The target is a DUF86 domain-containing protein from Methanoregula.

Target sequence: MREYRLLLEDILKAAEDIRNFTQGISMEHFVADEKTRSAVLYKFAVMGEATKLLPDQVRAQYPDIPWRSIAGLRDKVIHGYIGVDYELLWETIDKKIPVVIEGLHRILKDVP

Starting minibinder sequence: MTRAEELRQQMIELGREFVRYVKLVFDDVAEDLGLPSAGPDDLTEDERELLEFITRNARRLFARLQAAYEAELAAQ

This is the structural model for those sequences.
Amino acid sequence: MREYRLLLEDILKAAEDIRNFTQGISMEHFVADEKTRSAVLYKFAVMGEATKLLPDQVRAQYPDIPWRSIAGLRDKVIHGYIGVDYELLWETIDKKIPVVIEGLHRILKDVP
Amino acid sequence: MTRAEELRQQMIELGREFVRYVKLVFDDVAEDLGLPSAGPDDLTEDERELLEFITRNARRLFARLQAAYEAELAAQ
Repeated sequence: MREYRLLLEDILKAAEDIRNFTQGISMEHFVADEKTRSAVLYKFAVMGEATKLLPDQVRAQYPDIPWRSIAGLRDKVIHGYIGVDYELLWETIDKKIPVVIEGLHRILKDVP
Repeated sequence: MTRAEELRQQMIELGREFVRYVKLVFDDVAEDLGLPSAGPDDLTEDERELLEFITRNARRLFARLQAAYEAELAAQ
């Protein structure tokens, strides 16, 4: 059984949750809203963990998805003493999350 | 330790963490490519953007810590 479909679904769900938590608010509201920031960071951690568990050949088949950024942001959130600049995180969400969502929808049409 | 000393120590730790994360990116790239080490020319656009995020994040946090440190000294 190909269990990586469940991992792909987890990545998509986490990305959609991030979008839902951040749509309709401004960057200034996001930076000031500790609850939303915490929820978003948790979803990045879920998304990045699932990404790291994907087989290398699955990621290689879809190189337009920013797999390394997804996994690297998870490492920053989980392991970093440095912390996160939430204005930069907002910019990253705006740029990367739509690409992830669109890409995952495409992949899941191809995977039984 | 004073508050100023704590802030200065945090800036040192930020620098150490920055170097560690940069190294992790290059180590991961080298492993994926089967190389003993990787350099800037081995990175994809996505990997360059990740390094840019790491760098900008560290720079902004450092600037905030430095400002807090200077404000603490000025309040002496």

All structures here, and the effect of every swap, come from computational prediction rather than measurement.

Might the Asp28→Leu variant of the binder be expected to bind the target more poorly? Yes, poorer binding is expected. The swap replaces an acid in the binder's first helix with a hydrophobic side chain. Neither version can be placed reliably on the target, so contacts cannot explain the difference. The starting design remains the parent sequence, on which the next trial builds.

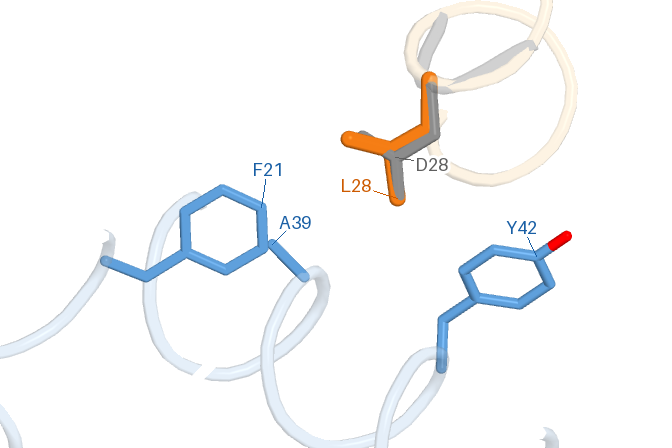
Asp28→Leu with target Phe21, Ala39 and Tyr42, the old binder overlaid on the new pose, showing the old side chain in gray, the new in orange and target residues in blue. Throughout, dashed lines are the polar contacts of just the one model drawn; the discussion ignores those that don't recur across predictions.

How would you describe the impact of Arg56→Thr on binding? Positive, the prediction suggests. The binder now takes up a well-defined position, with Thr56, in its second helix, resting against target Leu88. A short, uncharged side chain may suit that hydrophobic neighbor better than a long, charged one. This variant becomes the parent sequence.

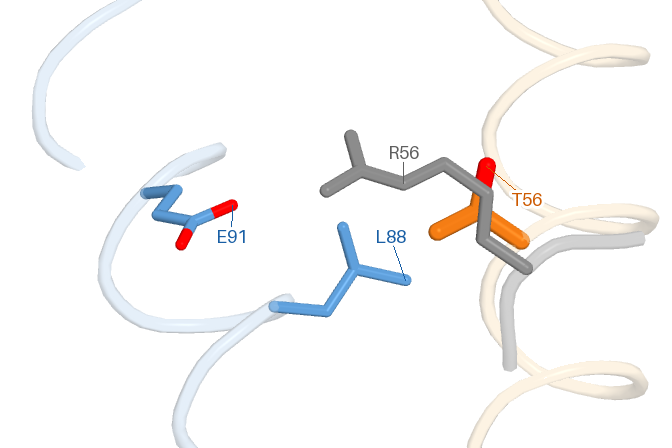
Arg56→Thr with target Leu88 and Glu91.

Does Glu17→Arg raise, lower or preserve binding to the target? It lowers predicted binding sharply. In the parent sequence, Glu17 of the first helix forms a salt bridge with target Lys76, lies against Gly80 and hydrogen-bonds to the backbone of Tyr81. The variant has no dependable placement. Arginine probably fits poorly because it brings positive charge toward the lysine and cannot accept hydrogen bonds as a carboxylate does.

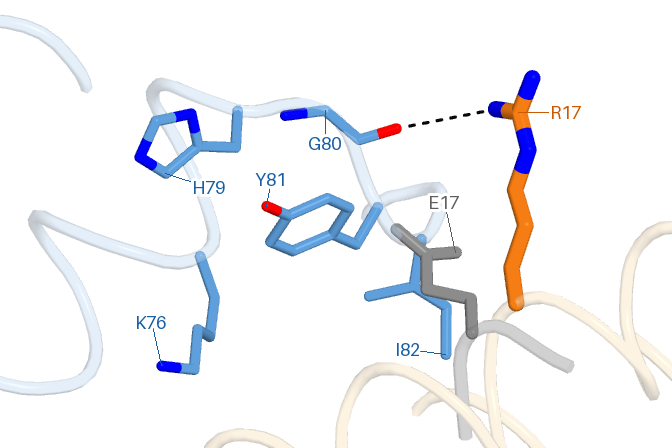
Glu17→Arg with target Lys76, His79, Gly80, Tyr81 and Ile82.

Does Leu61→Lys damage binding to the target? It does; modelled binding suffers badly. Leu61, in the second helix, sits against Val84 and Asp85 of a target loop, and with lysine there the binder's position becomes uncertain. Although Asp85 might seem a natural partner for a positive charge, the result suggests that nonpolar contact with this loop matters more.

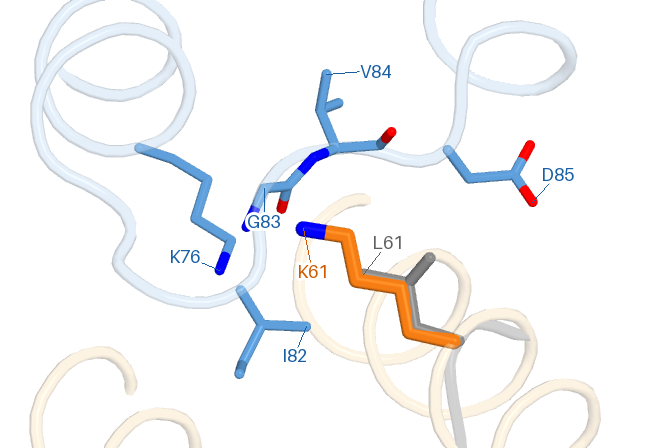
Leu61→Lys, overlaid on the parent's pose, with target residues including Gly83, Val84 and Asp85.

Should I expect Glu17→Arg with Asp46→Glu to leave binding intact, or change it? Expect a large change for the worse. Beyond Glu17's links to target Lys76, Gly80 and Tyr81, this trial disturbs the start of the second helix. There Asp46 touches target Pro66, hydrogen-bonds to Ser69 and to the backbone of Arg68 and Ser69, and pairs with Lys96. A longer acid could misalign that network, but the variant yields no trustworthy complex, and Glu17→Arg alone already causes a steep fall.

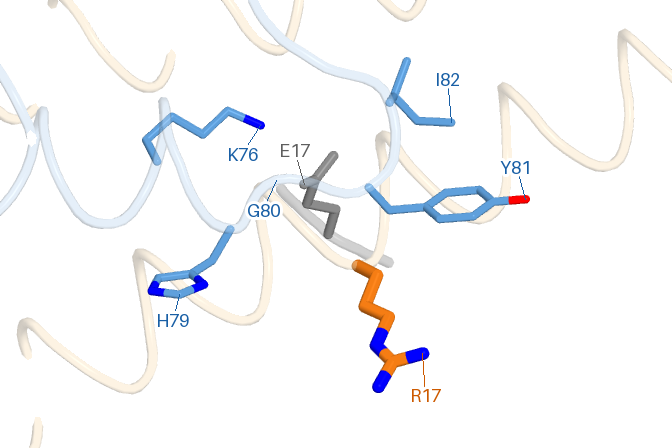
Glu17→Arg, overlaid on the parent's pose, with target Lys76 and His79 through Ile82.

After Phe53→Asn, does the binder attach to the target better than before? No, it is predicted to attach far less well. Phe53 extends from the second helix onto a largely nonpolar patch formed by target Leu73, Leu88 and Thr92. Asparagine, smaller and polar, presumably cannot cover this surface, and the binder no longer settles into a clear position.

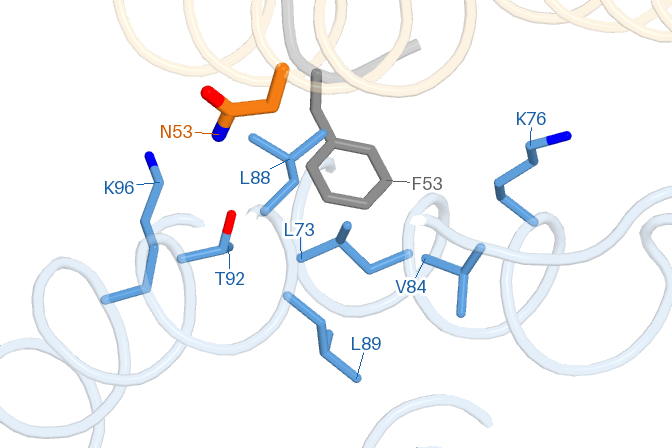
Phe53→Asn, overlaid on the parent's pose, with target residues including Leu73, Leu88 and Thr92.

Might the variant with Glu13→Asp and Glu17→Tyr be expected to bind more poorly? Yes, much poorer binding is expected. In the parent's first helix, Glu13 leans on target Tyr81, while Glu17 bonds to that residue's backbone and pairs with Lys76. Aspartate shortens the reach of position 13, and tyrosine trades the charge at 17 for a bulky ring. Either could be responsible, and the variant's placement is too doubtful to tell.

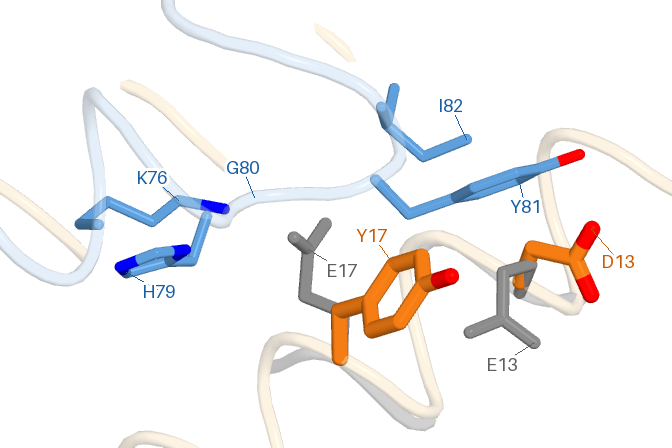
Glu17→Tyr and Glu13→Asp, overlaid on the parent's pose, with target Lys76 and His79 through Ile82.

How would you describe the impact of Asp46→Glu plus Asn57→Ser on binding? Strongly negative, by prediction, with no convincing bound arrangement. In the parent's second helix, Asp46 bonds to the backbone of target Arg68 and Ser69. Asn57 does the same with target Gly83 and Asp85, while touching Val84 and Leu88. Hydrogen bonds to a backbone demand precise reach, so lengthening one side chain or shortening the other could break them. The trial does not separate these effects.

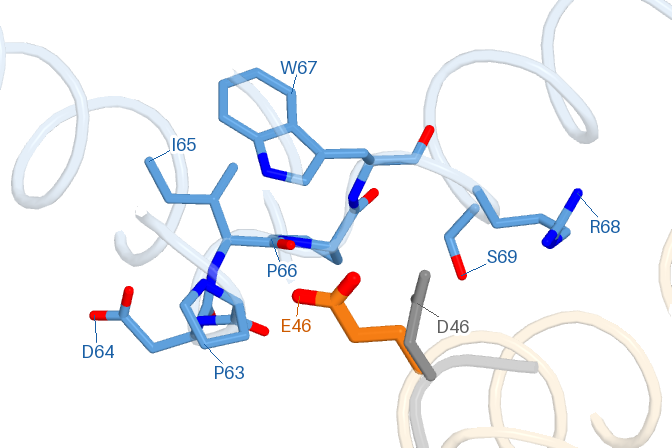
Asp46→Glu, overlaid on the parent's pose, with target Pro63 through Ser69.

Do Leu14→His and Glu49→Leu together raise, lower or preserve binding? They lower computed binding greatly. In the parent sequence, Leu14 of the first helix meets target Ile82, and Glu49 of the second forms salt bridges with target Lys95 and Lys96. The swaps give a hydrophobic partner a polar ring and leave the lysines facing an uncharged side chain. Either mismatch, or both, may explain why the variant lacks a reliable pose.

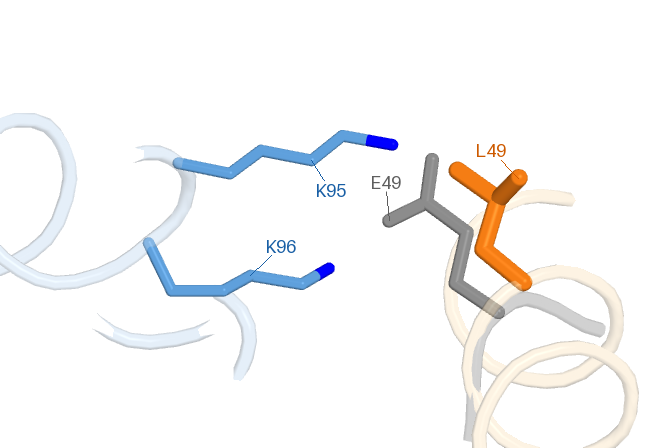
Glu49→Leu, overlaid on the parent's pose, with target Lys95 and Lys96.

Does combining Gln10→Glu with Glu17→Arg damage binding? It does; predicted binding suffers heavily, and the bound arrangement is unclear. Gln10, in the first helix, touches target Ile82 in the parent sequence. An acid there does not make up for reversing the charge that faces target Lys76. Because Glu17→Arg is so costly by itself, the separate effect of Gln10→Glu remains unknown.

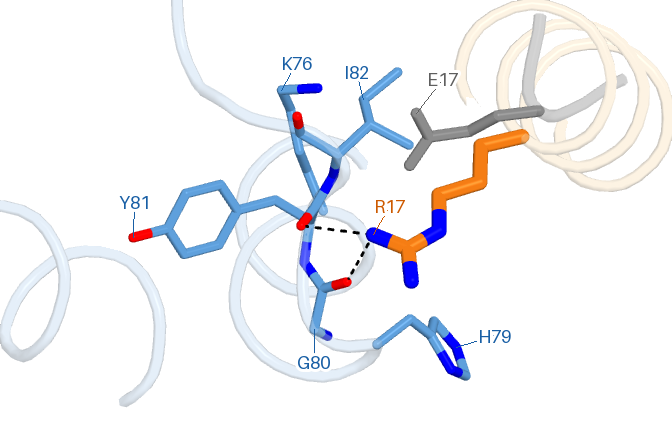
Glu17→Arg beside target Lys76 and His79 through Ile82.

Should I expect Leu61→Arg to leave binding intact, or change it? Expect it to change, much for the worse. Leucine's contacts with target Val84 and Asp85 give way to an ill-defined complex, as they do with lysine. Both replacements are long and positively charged, which supports the inference that this site prefers a compact hydrophobic side chain despite the nearby acid.

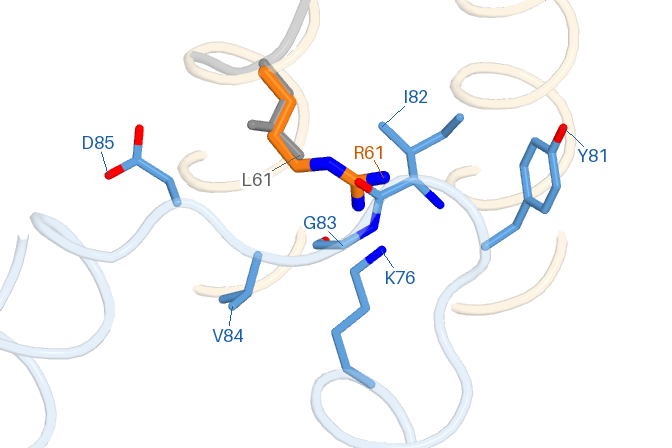
Leu61→Arg, overlaid on the parent's pose, with target Lys76 and Tyr81 through Asp85.

After Glu49→Trp and Phe53→Leu, does the binder attach better than before? No, its modelled attachment is far weaker, and its position is in doubt. Tryptophan cannot reproduce Glu49's salt bridges to target Lys95 and Lys96. Leucine keeps position 53 hydrophobic but offers less surface than phenylalanine to target Leu73, Leu88 and Thr92. The loss may reflect charge, packing or both.

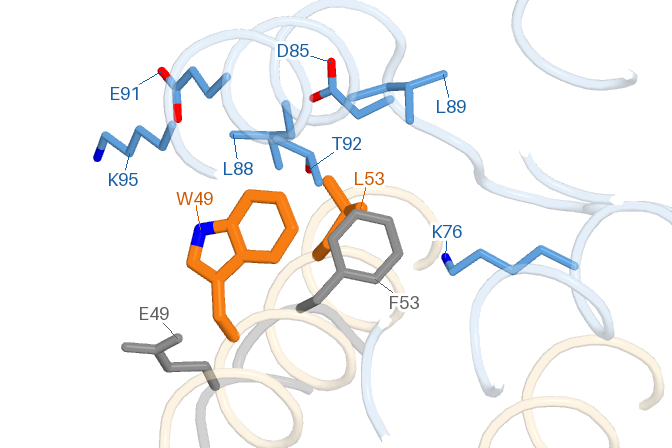
Phe53→Leu and Glu49→Trp with target residues including Leu88, Glu91, Thr92 and Lys95.

Might the variant with Tyr21→Gln and Glu49→Asp be expected to bind more poorly? No; it is predicted to bind better. Tyr21, in the first helix, lies against target Asp75 and Lys76 and hydrogen-bonds to the Asp75 backbone, whereas Gln21 keeps only the Lys76 contact. Asp49 retains the salt bridges to target Lys95 and Lys96 and also nestles against Lys96, so a shorter acid appears sufficient there.

Elsewhere, binder Asp46 gains packing against target Arg68. However, binder Gln10 loses touch with Ile82, Asn57 parts from Val84, and Glu17 gives up its salt bridge to Lys76. These mixed changes do not clearly explain the gain, and neither swap can be credited alone. Both pass into the parent sequence.

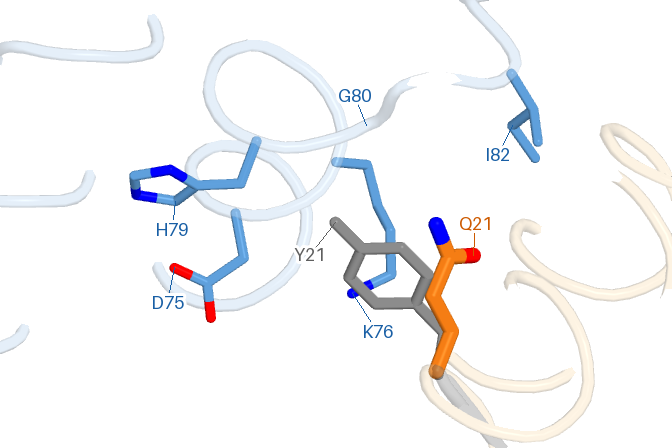
Tyr21→Gln with target Asp75, Lys76, His79, Gly80 and Ile82.

How would you describe the impact of Leu14→Ile with Gln21→Asp on binding? Positive, according to the prediction. Ile14 maintains leucine's hydrophobic contact with target Ile82, while Asp21 turns a simple contact with target Lys76 into a salt bridge. Binder Gln10 also regains Ile82, and Glu17 again pairs with Lys76. Added negative charge around that lysine is a plausible reason for the gain, though isoleucine's different shape may contribute. The parent sequence takes on both swaps.

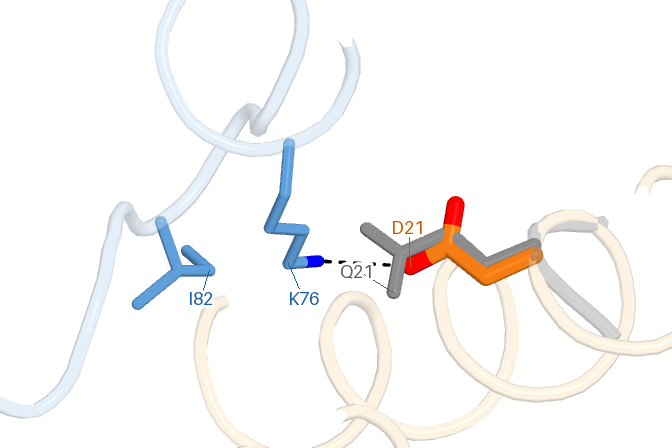
Gln21→Asp with target Lys76 and Ile82.

Does Glu47→Tyr raise, lower or preserve binding to the target? It lowers predicted binding steeply. Glu47, early in the second helix, lies along target Arg68 and forms a salt bridge with it. Tyrosine can stack against arginine in principle, but no credible complex emerges here, which suggests that the negative charge is what this position needs.

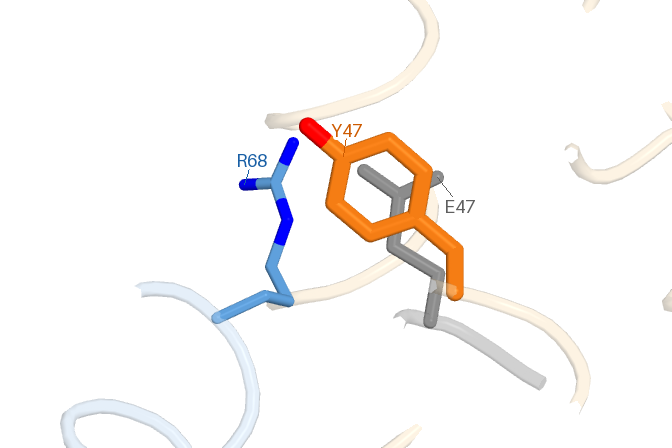
Glu47→Tyr, overlaid on the parent's pose, with target Arg68.

Does Glu17→Arg with Asp46→Glu damage binding when applied to the current parent sequence? It does; computed binding suffers severely. This time the new contacts can be examined. Arg17 touches target His79 and bonds to its backbone, in place of Glu17's links to Lys76, Gly80 and Tyr81. Glu46 still meets target Pro66 but loses the packing against Arg68, the hydrogen bond to Ser69 and the bonds to the backbone from Trp67 to Ser69. Glutamate thus seems too long for this site, although its share of the decline is not isolated. Neither swap is kept.

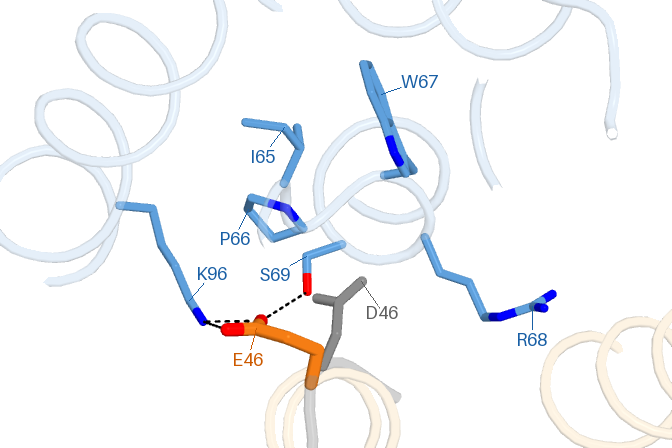
Asp46→Glu with target Ile65 through Ser69 and Lys96.

The best design of the series carries Leu14→Ile, Tyr21→Asp (by way of glutamine), Glu49→Asp and Arg56→Thr. It is predicted to bind far better than the start, and its interface is modelled with confidence.

Final sequence: MTRAEELRQQMIEIGREFVRDVKLVFDDVAEDLGLPSAGPDDLTEDERDLLEFITTNARRLFARLQAAYEAELAAQ

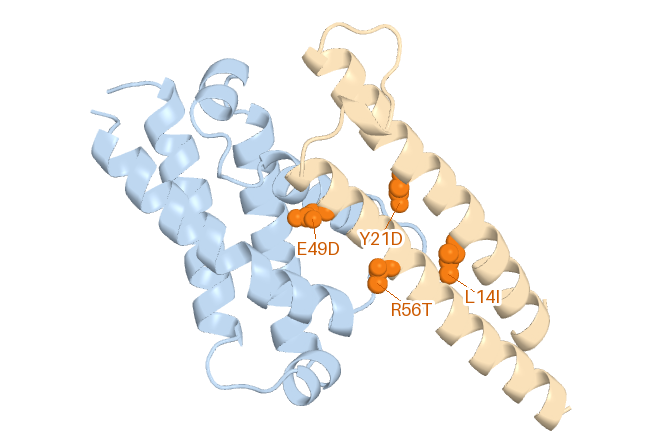
The whole final complex, with the target in pale blue, the binder in pale orange and side chains that differ from the start as orange spheres.

Against this target, the predictions favor a hydrophobic center flanked by well-placed charges. On the binder's second helix, they favor a large nonpolar ring, Phe53, over target Leu73, Leu88 and Thr92, a small Thr56 beside Leu88, and Leu61 against Val84 and Asp85. Binder Asn57 supplies hydrogen bonds to the backbone of that same loop. Binder Leu50 covers target Arg68, Ser69 and Gly72, while binder Arg60 and Arg64 pair with Asp85, and Arg60 also with Glu91, although no trial varies these positions.

Acids are favored opposite the target's basic residues: binder Glu17 and Asp21 at Lys76, Glu47 at Arg68, and Asp49 at Lys96. The untested binder Asp32 also pairs with Arg68, though it sits near the like charge of target Asp56. A short acid, Asp46, appears suited to the target backbone from Trp67 to Ser69. On the first helix, Gln10 and the hydrophobic Ile14 rest against target Ile82, and Glu13 against Tyr81.

The clearest things to avoid, by prediction, are a positive charge at binder position 17 or 61, arginine at 56, a small polar residue at 53 and tyrosine in place of the acid at 47. Leucine at 28 is disfavored in the starting design, for no visible reason. Lengthening Asp46, shortening Asn57, making position 14 polar and removing the acid at 49 also look unfavorable, but that evidence comes only from paired swaps.